# Side-chain replacements in a minibinder for a scavenger mRNA decapping enzyme

The target was the scavenger mRNA decapping enzyme from Bdellovibrionota.

Target sequence: MEDCLFCKIHKGEIPSTRVYEDENVIAFRDLYPQAKEHILFIHKRHTKNVNELVATDPSELSDVFLAIKKYTEDSKLTETGFRVVTNFGPDGGQTVFHTHFHLLGGQKLKGFGA

Starting binder sequence: SKKEERELYTRIFQLIQALSSARFRLNEFGRPEAEKYYDKAMEIAEQLQKALTEGASEEEVKKLEELEKEGEELYKEYKEIEKELEEEEKKNQ

All structures and binding outcomes described here were computed, not measured.

## 1. F13Y and F24W

With F13Y and F24W, predicted binding improved. Binder Tyr13 kept the contacts of phenylalanine with target Leu5, Phe6 and Ile9 and added Ile14 and Leu31. Binder Trp24 stayed against target Gln34 and also reached His102 and Leu104, while binder Tyr75 lost touch with target Tyr32. The larger aromatics probably covered more nonpolar surface, though neither could be credited alone. This mutant became the incumbent.

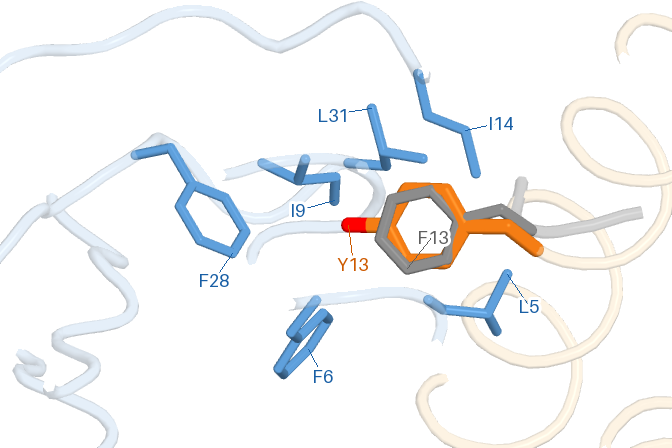
F13Y beside target Leu5, Phe6, Ile9, Ile14 and Leu31, with the old side chain gray, the new one orange and target residues blue. Only one of the repeated predictions is pictured each time, with dashes for its possible hydrogen bonds; a bond that most other predictions lack is treated as absent in the text.

## 2. M42H and L48Y

M42H and L48Y, within the binder's second helix, disfavored modelled binding. Binder Met42 had rested on target Thr95 and Phe97, and binder Leu48 on target Leu5. The mutant could not be placed reliably, so its contacts were unknown, but more polar rings may have suited these greasy spots poorly. The incumbent stayed.

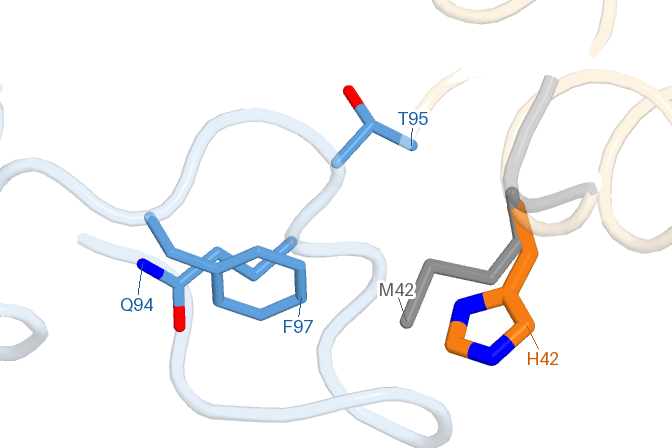
M42H overlaid on the incumbent's pose, near target Gln94, Thr95 and Phe97.

## 3. Y13K and S21T

The Y13K and S21T mutant seemingly had far lower predicted affinity than the incumbent. No dependable complex emerged. Lysine plausibly put a charge into the hydrophobic target patch that binder Tyr13 had covered, and branched threonine may have crowded the site where binder Ser21 had hydrogen-bonded to target Tyr32 and Gln34. Both replacements were dropped.

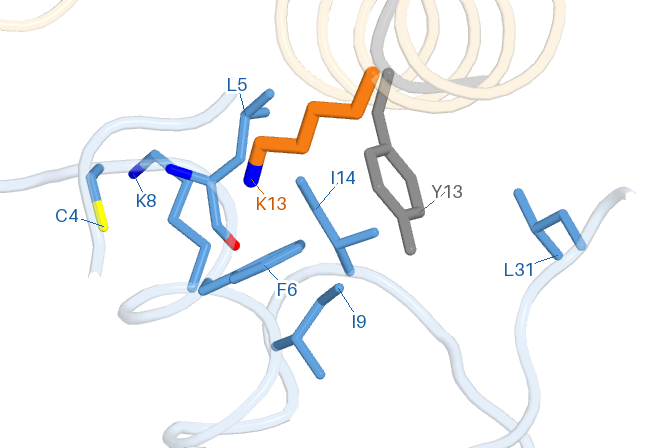
Y13K superimposed on the earlier pose, among target Leu5, Phe6, Ile9, Ile14 and Leu31.

## 4. Y38W and L52N

Y38W with L52N was worth a look, because it greatly impaired computed binding. Binder Tyr38 had lain along target Pro90, Gly93, Gln94 and Thr95, hydrogen-bonding to the Gln94 backbone, whereas binder Leu52 had only grazed target Asp3, Cys4 and Lys8. Trading the tyrosine hydroxyl for extra bulk seemed the likelier cause, although the mutant's placement was uncertain. The incumbent was retained.

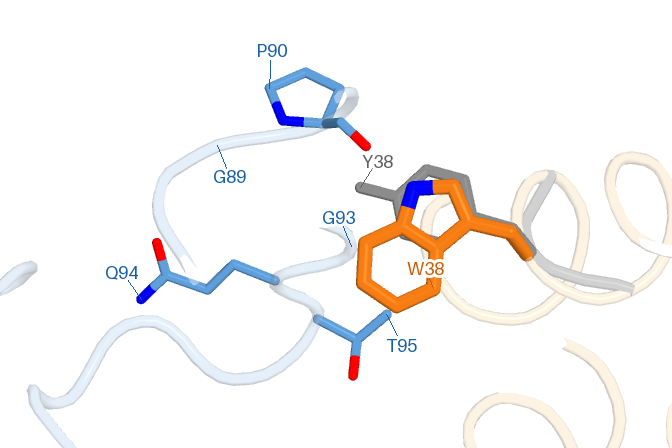
Y38W laid onto the earlier pose, beside target Pro90, Gly93, Gln94 and Thr95.

## 5. Y13I and Q17W

In the case of Y13I and Q17W, predicted binding suffered severely. The mutant found no convincing position on the target. Isoleucine may have been too short to span the patch under binder Tyr13, and tryptophan too bulky where binder Gln17 had met target Tyr32. Neither was carried forward.

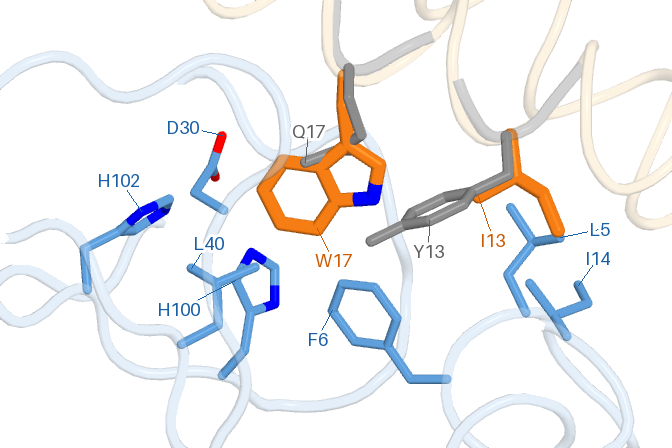
Q17W and Y13I overlaid on the earlier pose, with target Leu5, Phe6, Ile14, Asp30, Leu40, His100 and His102.

## 6. S21A

S21A, within the binding region, had a roughly neutral influence on predicted binding. Binder Ala21 still touched target Tyr32 but gave up the hydrogen bonds to the Tyr32 backbone and Gln34, while binder Gln17 gained contact with target Leu31. Those bonds apparently contributed little on balance, or the new contact offset their loss. The incumbent kept its serine.

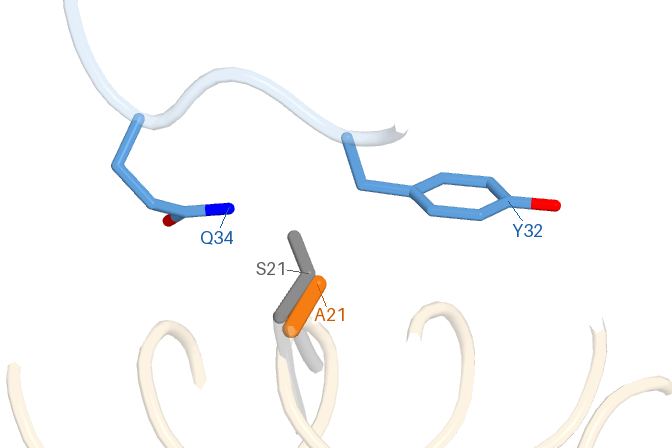
S21A next to target Tyr32 and Gln34.

## 7. Q17M

The Q17M mutant's computed affinity appeared higher than the incumbent's. Binder Gln17 had leaned on target Tyr32 alone, whereas Met17 engaged both Leu31 and Tyr32. As the only replacement, it earned the credit, probably because a flexible nonpolar chain matched these residues better than an amide did. This mutant became the incumbent.

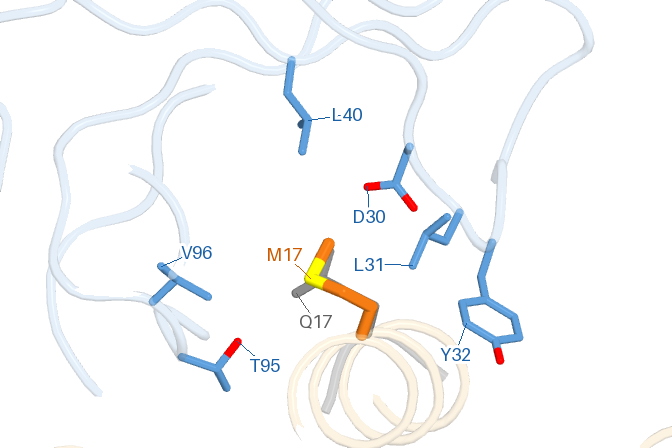
Q17M among target Asp30, Leu31, Tyr32, Leu40, Thr95 and Val96.

## 8. W24V and Y38L

W24V with Y38L merited attention because it impaired modelled binding. Binder Val24 kept target Gln34 but no longer reached His102, Leu104 or Ala114. Binder Leu38 touched only target Gly93, losing Pro90, Thr95 and the Gln94 backbone hydrogen bond. Elsewhere, binder Met42 exchanged target Phe97 for Pro90, and binder Glu28 met target Lys110. The smaller side chains probably left too much surface uncovered, and the incumbent stood.

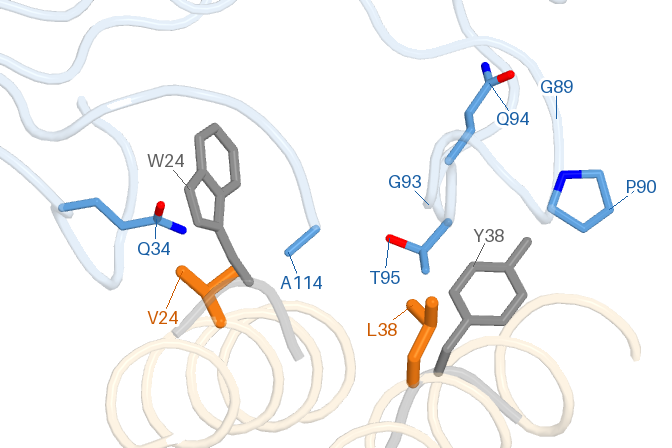
Y38L and W24V with target Gln34, Pro90, Gly93, Gln94, Thr95 and Ala114.

## 9. T53K

On the matter of T53K, predicted binding was essentially unaffected. Neither threonine nor lysine at this position on the binder's second helix made a persistent target contact, so the added charge presumably faced solvent. The replacement was not kept.

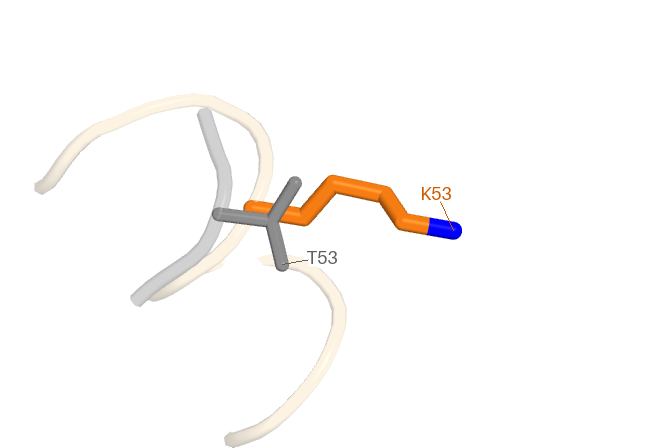
T53K, with no target residue near enough to be drawn.

## 10. S21F and R23Q

S21F and R23Q, in the binder's first helix, strongly disfavored computed binding. No trustworthy bound arrangement was found. A phenyl ring probably could not fit where binder Ser21 had sat against target Tyr32 and Gln34. Binder Arg23 had only brushed the target stretch from Pro90 to Gly93, though its loss may also have mattered. The incumbent remained.

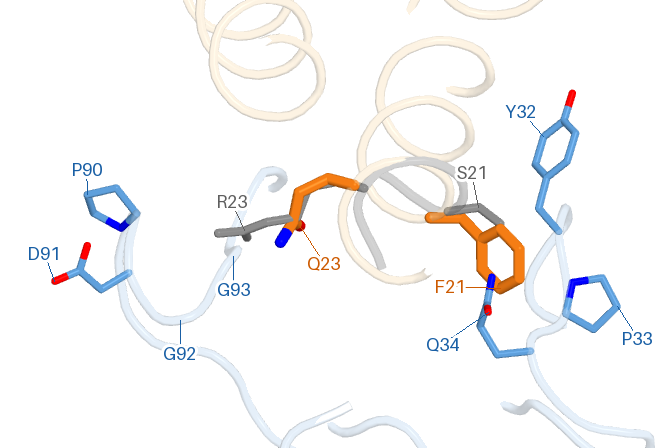
S21F and R23Q laid onto the earlier pose, near target Tyr32, Gln34 and Pro90 through Gly93.

## 11. Y13F and Y38H

Seemingly, the Y13F and Y38H mutant's predicted affinity was far below the incumbent's. Both binder tyrosines were gone, and the new contacts could not be established. Phe13 had been compatible with a bound complex in the starting design, which cast more suspicion on His38, perhaps too short to reach the target Gln94 backbone. The pair was discarded.

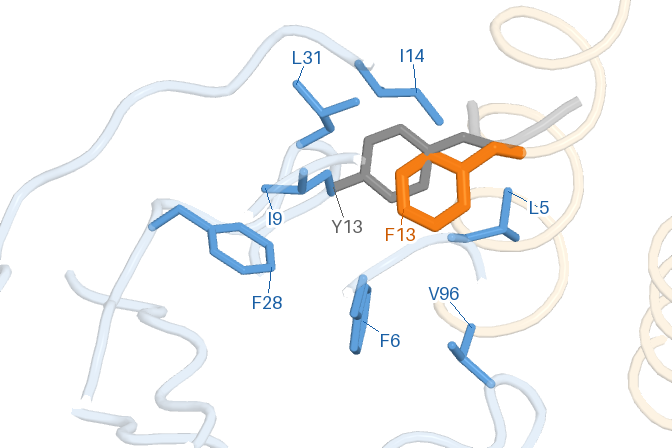
Y13F among target Leu5, Phe6, Ile9, Ile14, Phe28 and Leu31.

## 12. M42N and E89W

M42N with E89W was of interest because it weakened predicted binding. Binder Met42 had covered target Thr95 and Phe97, but the shorter, polar Asn42 scarcely reached Phe97. Binder Trp89 made no lasting contact in place of the glutamate's salt bridge to target Lys110, although binder Glu28 now touched that lysine. Either loss could have explained the decline, and the incumbent was unchanged.

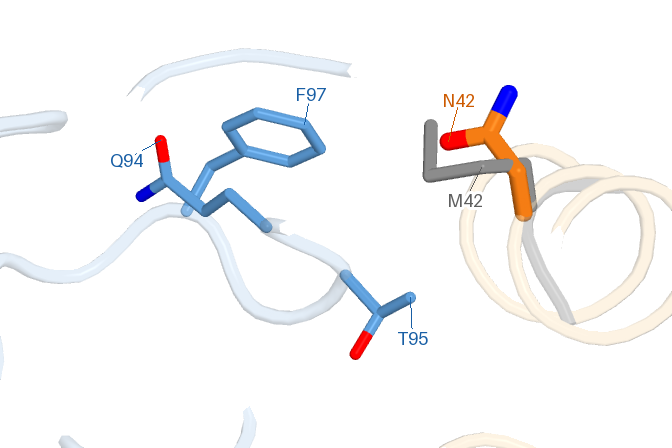
M42N beside target Gln94, Thr95 and Phe97.

## 13. S21M and E89K

With S21M and E89K, modelled binding suffered greatly. The mutant's position on the target was unresolved. Methionine may have overfilled the space around binder position 21, while binder Lys89 put a positive charge where glutamate had paired with target Lys110. Neither replacement was adopted.

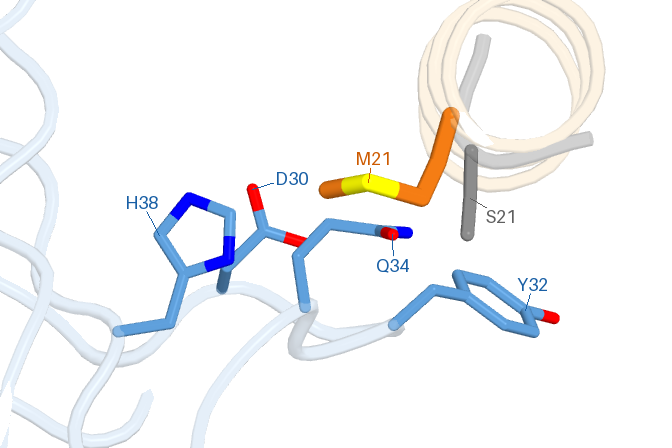
S21M superimposed on the earlier pose, near target Asp30, Tyr32, Gln34 and His38.

## 14. T10M and S21L

T10M and S21L, within the binding region, heavily disfavored predicted binding. Binder Met10 settled on target Pro15 and Leu31, where threonine had only skimmed Ile14 and Pro15. Binder Leu21 touched target Gln34 but lost the hydrogen bond to it and the contact with Tyr32.

Contacts also shifted along the helix: binder Tyr13 and Met17 both left target Leu31, and binder Tyr9 moved from target Lys8 to Ile14. Bulk at position 21 may have displaced the helix, consistent with the other enlargements there, although each had come with a second replacement. The incumbent held.

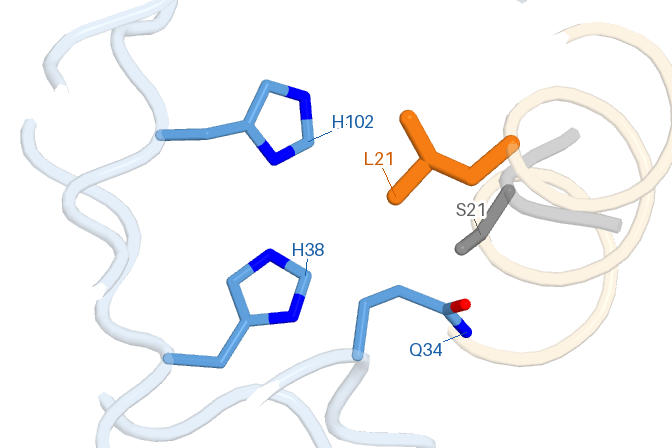
S21L with the old binder laid onto the new pose, beside target Gln34, His38 and His102.

## 15. Y9W and L52F

The Y9W and L52F mutant seemed to have higher computed affinity than the incumbent. Both old side chains had contacted only target Lys8. Binder Trp9 added target Ile14, and binder Phe52 added target Cys4 and Leu5. Broader rings plausibly enclosed the target's N-terminal region more fully, though their contributions were not separated. This mutant became the incumbent.

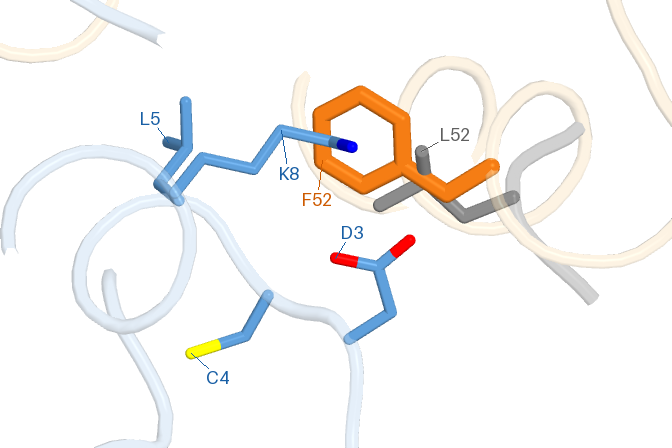
L52F against target Asp3, Cys4, Leu5 and Lys8.

## 16. W24F and R25L

W24F with R25L deserved a look, because it impaired predicted binding. Binder Phe24 touched target Gly93 instead of Gln34, His102 and Leu104. Binder Leu25 removed a positive charge near target Lys110 but made no stable contact itself, and binder Glu28 came against that lysine. Any relief of repulsion was apparently outweighed, perhaps by the loss of tryptophan's reach. The incumbent stayed.

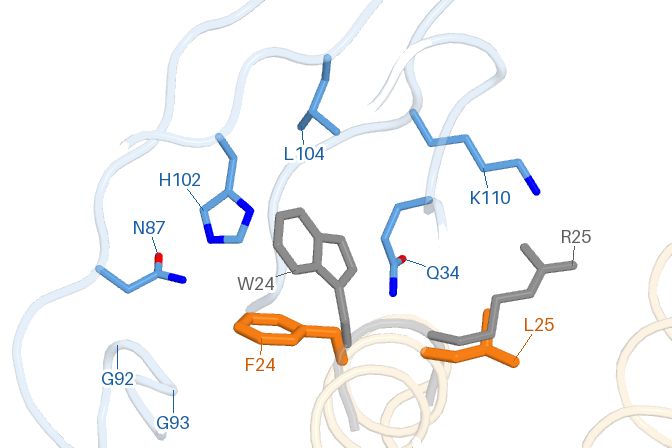
W24F and R25L with target Gln34, Gly93, His102, Leu104 and Lys110.

## 17. W9F and Q49N

As for W9F and Q49N, computed binding suffered. Binder Phe9 lost target Lys8 and only grazed Ile14, while binder Asn49 lacked the hydrogen bond that glutamine had made to the target Asp3 backbone. Both replacements kept similar chemistry in a smaller side chain, suggesting that reach mattered here. Neither was retained.

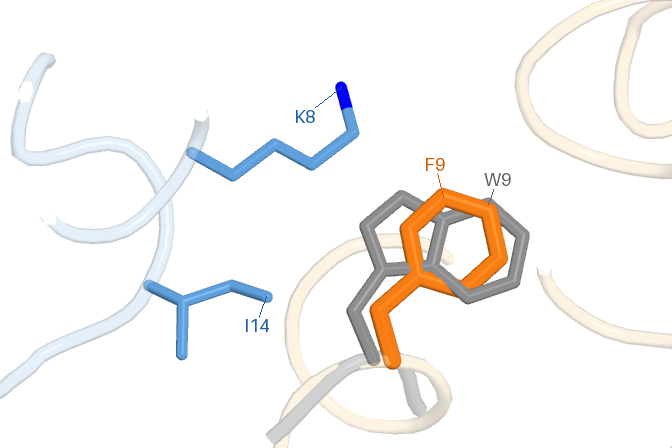
W9F near target Lys8 and Ile14.

## 18. Q14H and M42I

Q14H and M42I, within the binding region, favored predicted binding. Their partners were unchanged: binder His14 lay on target Leu31, and binder Ile42 on target Thr95 and Phe97. Elsewhere, binder Glu28 gained a salt bridge with target Lys110, and binder Ser21 lost a hydrogen bond to the target Tyr32 backbone. The contacts did not clearly explain the gain or assign it to either replacement. Both were kept.

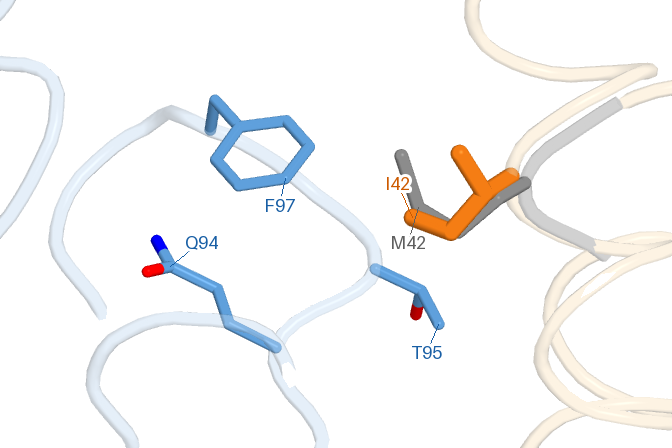
M42I beside target Gln94, Thr95 and Phe97.

## The best design and what the target wanted

Mutant 18 was the best overall, with a confidently modelled interface and far better predicted binding than the start. It carried Y9W, F13Y, Q14H, Q17M, F24W, M42I and L52F.

Final binder sequence: SKKEERELWTRIYHLIMALSSARWRLNEFGRPEAEKYYDKAIEIAEQLQKAFTEGASEEEVKKLEELEKEGEELYKEYKEIEKELEEEEKKNQ

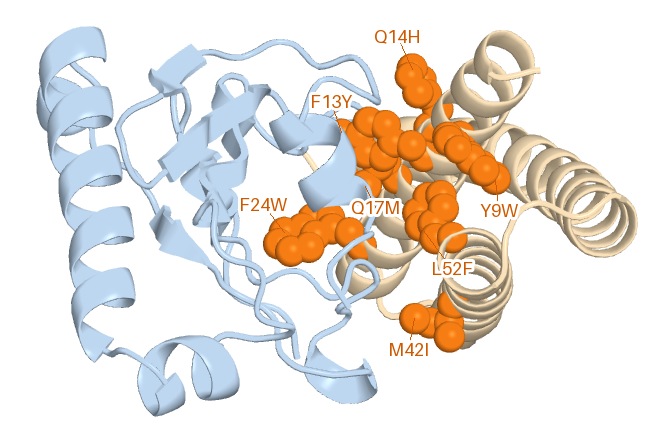
The whole final complex, with the target pale blue, the binder pale orange and side chains that differ from the start as orange spheres.

The predictions favored broad aromatic and nonpolar coverage by the binder's first two helices. Binder Trp9, Tyr13 and Phe52 covered the target's N-terminal region, including Leu5, Lys8, Ile9 and Ile14, supported by binder Leu48. Target Leu31 and Tyr32 suited a flexible nonpolar methionine at binder position 17, with binder His14 alongside. Q17M was the only gain isolated by a single replacement, so the other preferences were inferred largely from pairs.

Further along, the models preferred tryptophan at binder position 24 beside target Gln34, tyrosine at 38 for its hydrogen bond to the target Gln94 backbone, and a nonpolar isoleucine or methionine at 42 against target Thr95 and Phe97. Binder position 21 appeared to need a small residue, with serine and alanine about equal. The favored design also kept binder Ser20 hydrogen-bonded to target Thr95, binder Gln49 to the target Asp3 backbone, and acidic binder Glu28 and Glu89 paired with target Lys110.

The predictions argued against bulk at binder position 21, lysine or isoleucine at 13, polar residues at 42, smaller side chains at 9, 24 or 49, and the loss of Tyr38 or Glu89.